Scientist: The target is a restriction endonuclease: MTTPAPDGKPWYWEGHVQATLVRWLAARHYSVVSAADTASREAGIDVMAVAPDGQELWVSAKGFPEKSRCPQARHWFAGALFDLVFYRSQRADVRLALALPAGFPTYHGLLARVGWLKASLPFTVFWVADDGSVSEE

The starting binder is: MSSLDSEDFEKFFISTFESYDSLFKKVIKKNGDDDDDDNEDYDPGSDALFEGFLKKLASLLKIIPARS

Backbone model:
């Protein structure tokens, strides 16, 4: 599946990051249950999928901001962490993940600062690149 | 688990983030509306809010097991 049609948004726009992750998961035989427009549901999951072995996966996806980059990225990252804690409060048995655009040092630095959180609340990070590739850590 | 406890817990979670979001918007306005991306390394106001929020997240994590 190719990248969405040109909409004037950069590849690191949240919608593009989410769409690329969904395509990547589908290629790996996940059943993507929801890649929701959360405007109609205030408590919706950004991406909800089921692995081939039946494990549920809930993902919070964020882009990278075009303006006020450092402070806005910190804000979006905080929202993503809130999402993961909130998801865990709803379900004890789902795998949690964070999807972020690759190549922005701000997010790598922020992730390094929250190592204590990953110990208490394990989650995967999906790094979504401009060429459509995804790496996990 | 108790359904009423779950709804109260969800409201508490959401209000915690909403409080942080509100403070962040005030900090962004104070850092200058007519100034674009300064050096990304230099933004102590939003960094302080982020650190405070992390402490609140840590507190929320400590009470999640009590609901299981």
């Amino acid at each position: 599946m190719t990248t969405p049609a040109p909409d004037g948004k950069p590849w690191y726009w949240e919608g593009h990051v989410q769409a690329t992750l969904v395509r990547w998961l589908a290629a790996r035989h996940y059943s993507v249950v929801s890649a929701a427009d959360t405007a109609s549901r205030e408590a919706g999951i950004d991406v909800m999928a089921v692995a081939p072995d039946g494990q549920e996966l809930w993902v919070s996806a964020k882009g990278f901001p075009e303006k006020s980059r450092c402070p806005q990225a910190r804000h979006w990252f905080a929202g993503a962490l809130f999402d993961l804690v909130f998801y865990r409060s709803q379900r004890a048995d789902v795998r949690l993940a964070l999807a972020l655009p690759a190549g922005f040092p701000t997010y790598h630095g922020l992730l390094a600062r929250v190592g204590w959180l990953k110990a208490s609340l394990p989650f995967t990070v999906f790094w979504v690149a401009d060429d459509g590739s995804v790496s996990e850590e | 688990m108790s359904s009423l406890d779950s709804e109260d817990f969800e409201k508490f979670f959401i209000s915690t983030f909403e409080s942080y979001d509100s403070l962040f918007k005030k900090v962004i306005k104070k850092n200058g509306d007519d100034d674009d991306d300064d050096n990304e390394d230099y933004d102590p106001g939003s960094d302080a809010l982020f650190e405070g929020f992390l402490k609140k997240l840590a507190s929320l994590l400590k009470i999640i097991p009590a609901r299981s």

Colleague: All structures and binding effects here are model predictions, so experiments might show something different.

Scientist: Is Tyr20Glu + Asp43Ser likely to make the binder stickier?

Colleague: No, likely less sticky, so the start remains our template. Tyr20, in the binder's first helix, rests on target Ala78, and loop residue Asp43 on target Pro71. The mutant has no reliable placement. Replacing an aromatic ring with a charge may be the cost.

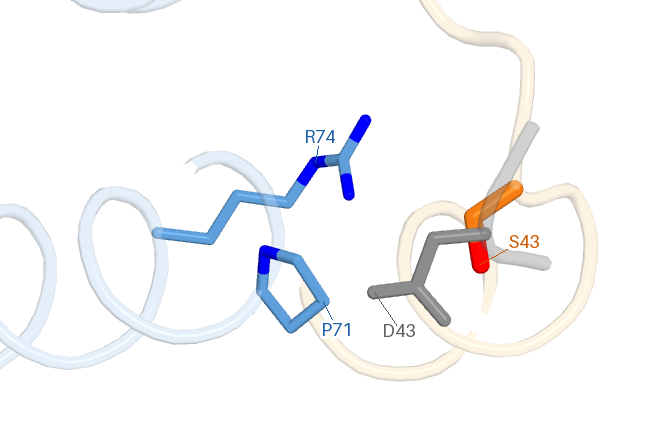
Asp43Ser near target Pro71 and Arg74, with the old side chain gray, the new one orange and target residues blue. In every panel, a dashed line is a polar contact in that particular model; the text follows the consensus of the predictions, so the two can differ.

Scientist: Does Glu10Lys + Asp37Glu + Glu51Arg weaken binding?

Colleague: No, predicted binding is about unchanged, and the template stays. Position 10 loses its packing on target Phe86 and its hydrogen bond to target Gln90, while loop position 37 remains peripheral. Position 51, in the second helix, trades a salt bridge with target Arg113 for like charges close together, so that bridge seems dispensable.

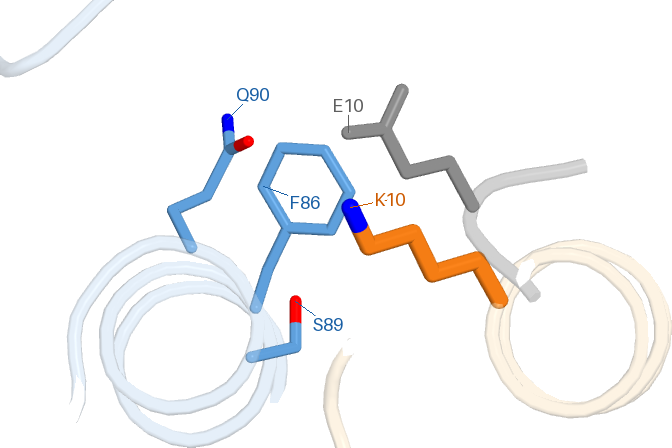
Glu10Lys beside target Phe86, Ser89 and Gln90.

Scientist: What's the likely effect of Asp43Gln + Leu57Thr?

Colleague: Likely a loss, with no dependable pose. Besides altering the loop's contact with target Pro71, it shortens Leu57, which lies against target Leu81 and Val85. Small, polar threonine probably covers that greasy patch poorly.

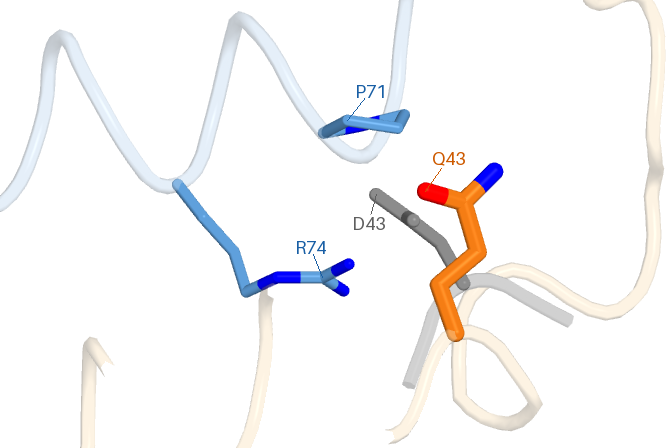
Asp43Gln near target Pro71 and Arg74.

Scientist: Is Phe13Met a gain or a loss?

Colleague: A predicted gain, and it becomes the template. Methionine keeps this first-helix position against target Phe82, Val85 and Phe86, and binder Tyr20 gains a hydrogen bond to target His75. A flexible hydrophobic chain may fit there more easily than a rigid ring.

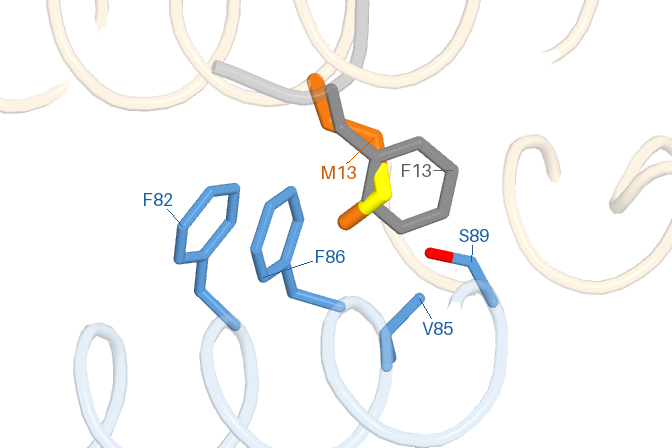
Phe13Met among target Phe82, Val85, Phe86 and Ser89.

Scientist: Would Asp21Asn + Glu51Asp + Leu54Asn make binding worse or better?

Colleague: Worse, by prediction. Asn21 still hydrogen-bonds to target His75, and Asp51 still pairs with target Arg113. But Leu54 packs on target Val114 and Trp116, whereas polar Asn54 keeps only Trp116. That may matter, though binder positions 20 and 21 also loosen their hold on His75.

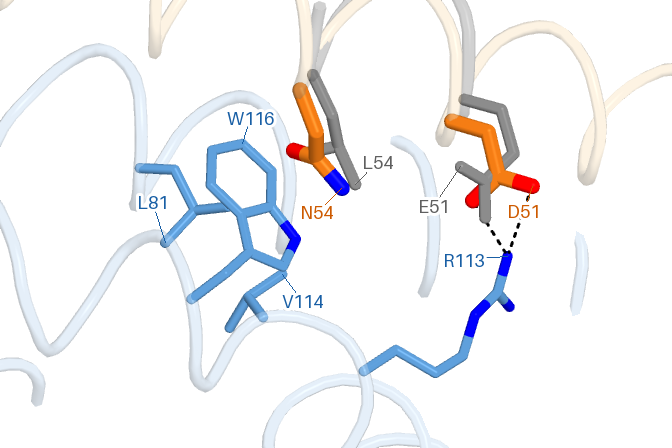
Leu54Asn + Glu51Asp near target Arg113, Val114 and Trp116.

Scientist: Is Glu40Ala + Ser46Thr + Lys55Gly + Leu61Ile likely to be stickier?

Colleague: Yes, likely stickier, and it is the new template. In the second helix, Thr46 keeps the hydrogen bond to target Arg74 and packs on target Pro71, while Ile61 reaches target Leu117 as well as Val85 and Leu121. Ala40 mostly leaves target Cys70, and position 55 has no steady contact. Snugger packing could explain it, but no single mutation can take the credit.

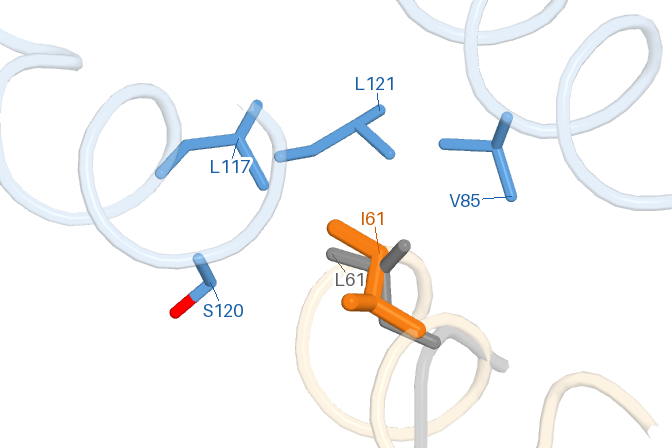
Leu61Ile among target Val85, Leu117, Ser120 and Leu121.

Scientist: Does Tyr20Asp + Asp38Gly + Glu51Tyr + Leu54Phe weaken binding?

Colleague: Yes, it is predicted to be far weaker, with no trustworthy pose. It removes the Tyr20 ring from target His75 and Ala78, along with the salt bridges from Asp38 to target Arg69 and Glu51 to target Arg113. Phe54 may also be too bulky beside target Val114 and Trp116.

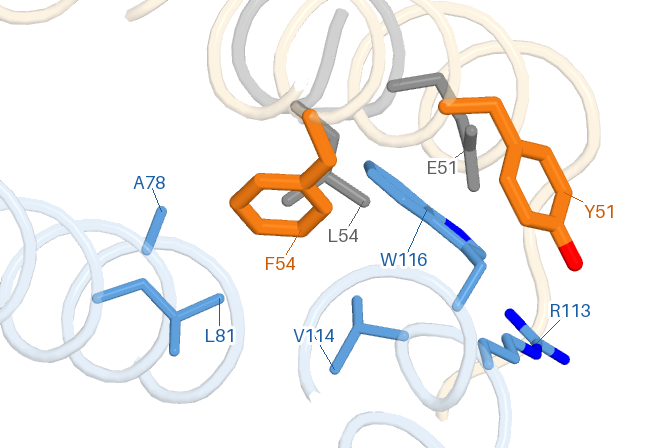
Leu54Phe + Glu51Tyr near target Arg113, Val114 and Trp116.

Scientist: What should we expect from Phe17Lys + Ser68Gln?

Colleague: Likely a gain, which we carry forward. In the first helix, Lys17 loses target Gly79 but still packs on target Phe82, presumably through its hydrocarbon stem. Binder Leu57 now reaches Phe82 too, while Tyr20 loses its hydrogen bond and terminal Gln68 has no steady partner. These contacts don't clearly explain the gain.

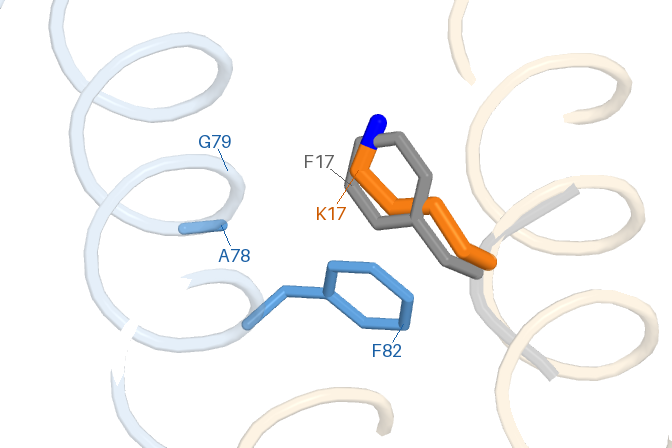
Phe17Lys beside target Ala78, Gly79 and Phe82.

Scientist: Is Met13Lys + Ile14Lys + Phe50Met + Gln68Ile a gain or a loss?

Colleague: A large predicted loss, and the binder's placement becomes uncertain. The lysines bring charge toward the hydrophobic patch around target Phe82. Position 50, in the second helix, also loses a ring nestled among target Arg74, Phe77, Ala78, Leu110 and Arg113. Either could hurt, whereas position 68 has no steady contact to lose.

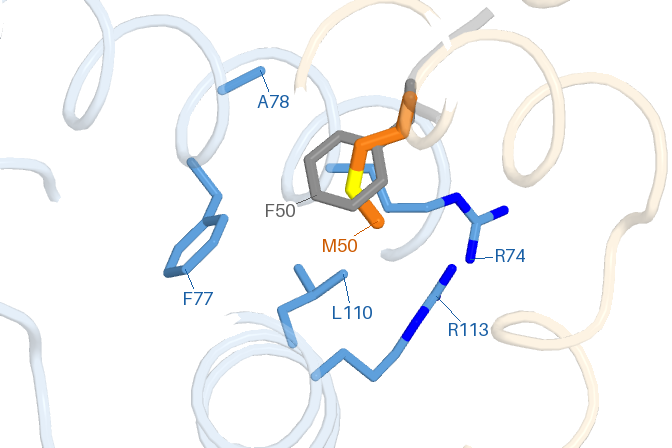
Phe50Met among target Arg74, Phe77, Ala78, Leu110 and Arg113.

Scientist: Would Tyr20His + Ile61Val be worse or better?

Colleague: Far worse, in the model, even though His20 makes new hydrogen bonds to target His75 and Gly79. Shorter Val61 loses target Val85 and Leu117, binder Met13 also leaves Val85, and binder Asp21 loses its bond to His75. The new polar contacts apparently don't make up for that.

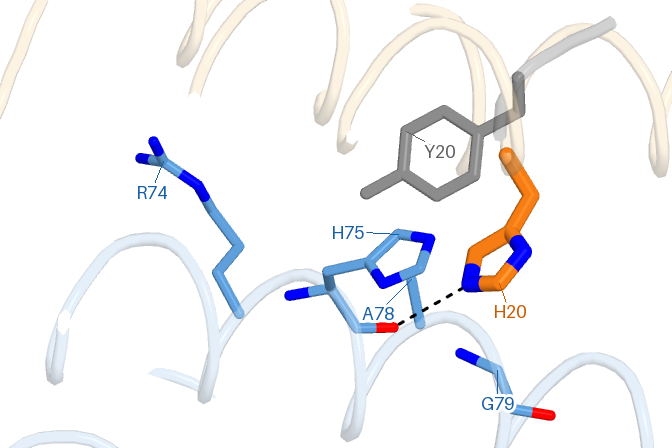
Tyr20His beside target His75, Ala78 and Gly79.

Scientist: Is Met13His + Phe24Glu + Asp33Glu + Gln68Arg likely to be stickier?

Colleague: No, likely much less sticky, and the pose shifts. His13 loses target Val85, and Glu24 keeps target His75 but loses Pro71 and Gln72. Positions 33 and 68 are peripheral, so I suspect the two polar replacements along the first helix.

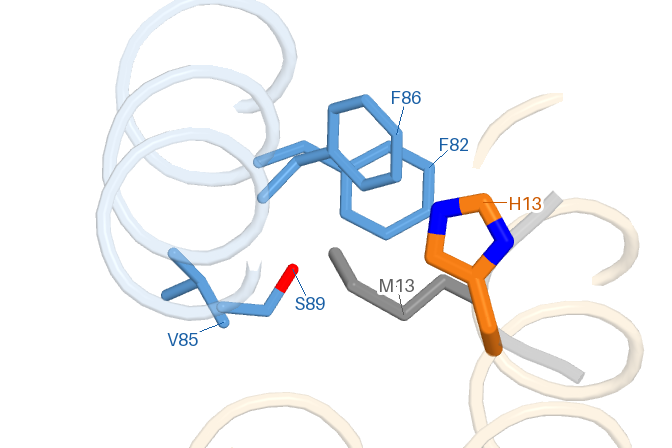
Met13His among target Phe82, Val85 and Phe86.

Scientist: Does Ala58Gly + Lys62Ala + Pro65Lys weaken binding?

Colleague: No, it is predicted to strengthen it, and becomes the template. Gly58 only grazes target Trp116, where alanine packs, and position 62 has no steady contact. Lys65 adds a hydrogen bond to the backbone of target Ser120, and removing proline may steady the second helix's end. Binder Ile14 gains target Phe86, while Met13 trades target Val85 for Ser89. The contributions can't be separated.

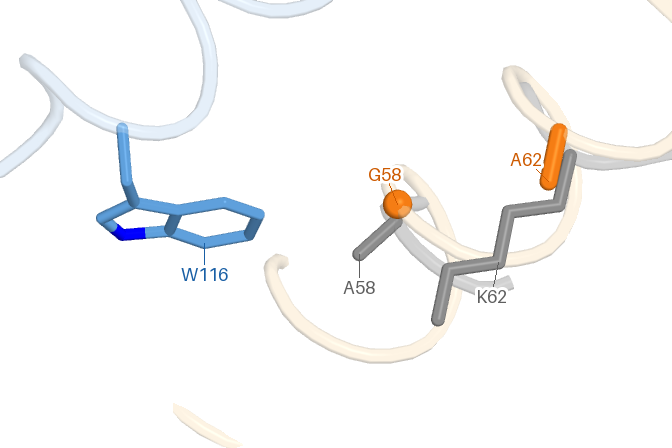
Ala58Gly + Lys62Ala with target Trp116.

Scientist: What's the likely effect of Ile14Leu?

Colleague: Likely no real change, so Ile14 stays. Leucine keeps target Phe86 and adds Phe82, suggesting that either hydrophobic shape serves here.

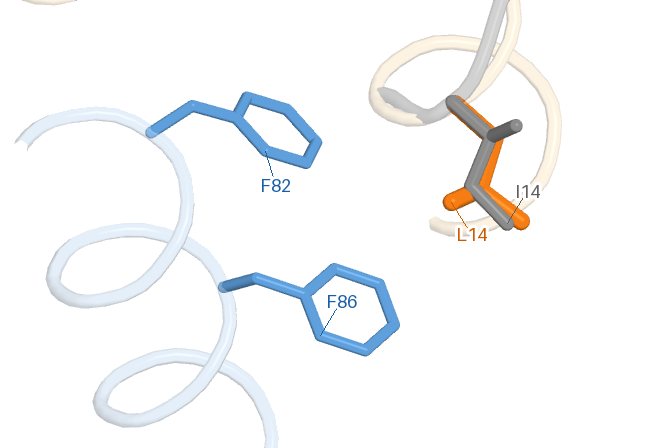
Ile14Leu beside target Phe82 and Phe86.

Scientist: Is Asp36Asn + Phe50Glu + Phe53Gln + Ile61Met a gain or a loss?

Colleague: A heavy predicted loss, with no convincing pose. Asp36 is marginal, but Phe50 fills its pocket and Phe53 covers target Ala78 and Phe82. Making both polar probably strips the interface's core, obscuring any effect of Met61 near target Val85 and Leu117.

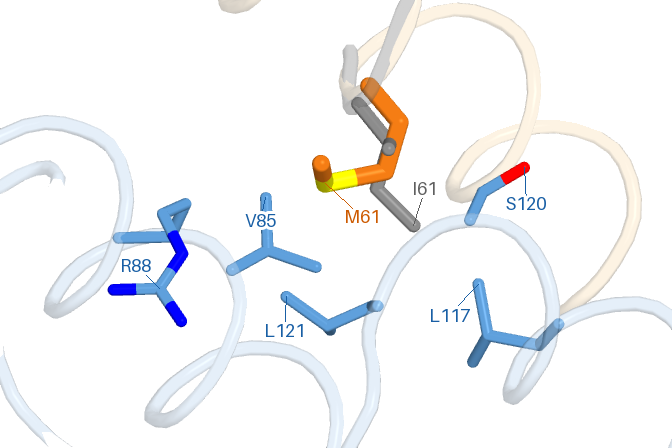
Ile61Met among target Val85, Leu117, Ser120 and Leu121.

Scientist: Would Asp43Asn be worse or better?

Colleague: Neither, by prediction, so the template stays. Asp43 only brushes target Pro71 and Arg74, while asparagine packs on Pro71. The charge seems unnecessary, which suggests the earlier losses involving this position may come from the accompanying mutations.

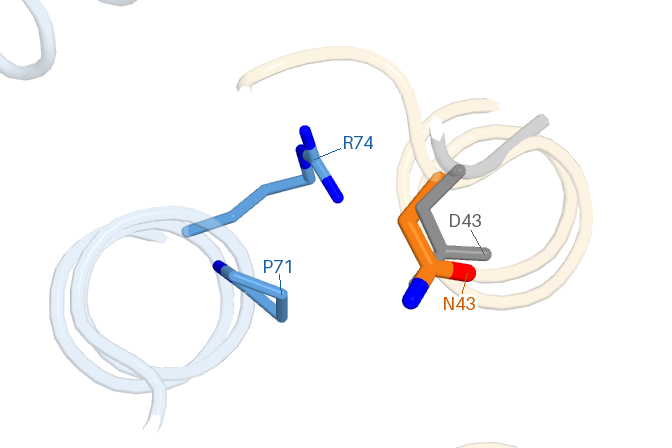
Asp43Asn near target Pro71 and Arg74.

Scientist: Is Glu10Arg + Phe50Pro + Phe53Ala + Leu57Phe likely to be stickier?

Colleague: No, likely far less sticky, and no pose is reliable. Two core rings disappear, and proline may disrupt the second helix. The mutant also alters Glu10 against target Phe86 and enlarges Leu57, which already reaches target Leu81, Phe82, Val85 and Leu117.

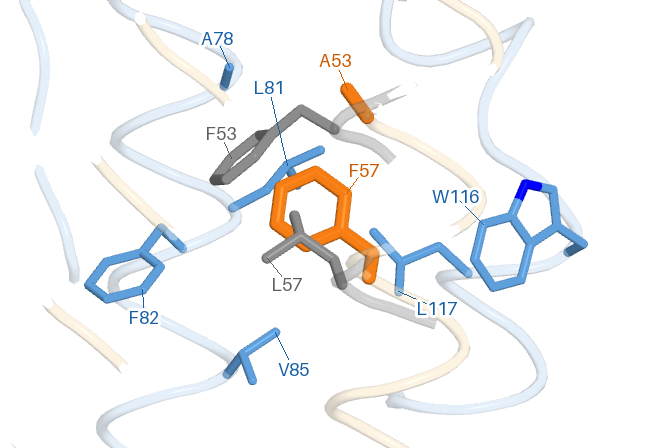
Leu57Phe + Phe53Ala near target Ala78, Leu81, Phe82 and Val85.

Scientist: Does Phe50Tyr + Glu51Arg + Leu57Phe + Ile64Val weaken binding?

Colleague: Yes, greatly, according to the model. Tyr50 loses target Arg74 and Arg113, Arg51 forms no salt bridge, Phe57 loses target Phe82, and Val64 loses target Val85. Glu51Arg appears in an earlier neutral mutant, so poorer fit at the other positions seems the likelier cause.

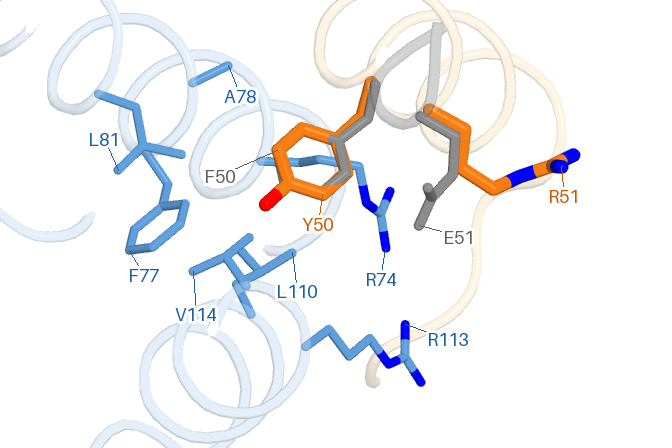
Phe50Tyr + Glu51Arg near target Arg74, Phe77, Leu110 and Arg113.

Scientist: What's the likely effect of Leu60Met?

Colleague: Likely no real change, so Leu60 stays. Methionine packs on target Val85, which leucine only skims, but extra contact at this edge seems to add little.

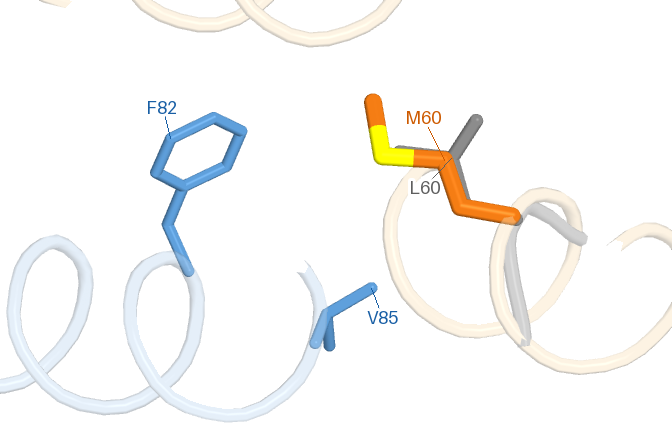
Leu60Met near target Phe82 and Val85.

Scientist: Which design is best overall?

Colleague: The template completed by Ala58Gly + Lys62Ala + Pro65Lys, predicted to bind far better than the start: MSSLDSEDFEKFMISTKESYDSLFKKVIKKNGDDDDDDNADYDPGTDALFEGFLGKLGSLIAIIKARQ

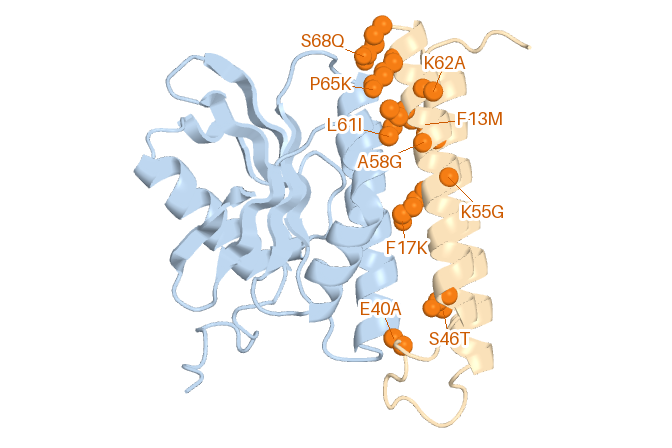
The final complex, with the target pale blue, the binder pale orange and side chains that differ from the start as orange spheres.

Scientist: What does this target want from a binder?

Colleague: The predictions favor two helices covering the hydrophobic surface around target Ala78, Phe82, Val85 and Leu117. On the binder's first helix, they favor flexible Met13, an aliphatic residue at 14, and aromatic Tyr20 and Phe24, with lysine accepted at 17. On the second, they favor Phe50, Phe53, Leu54, Leu57, Ile61 and Ile64.

Polar contacts line the rim: binder Asp21 with target His75, Thr46 and Asp47 with target Arg74, Asp47 and Glu51 with target Arg113, and Lys65 with target Ser120. The charges at binder positions 10, 43 and 51 seem negotiable.

The predictions argue against making the core polar, resizing its side chains or putting proline in it, though that evidence comes from combined mutations.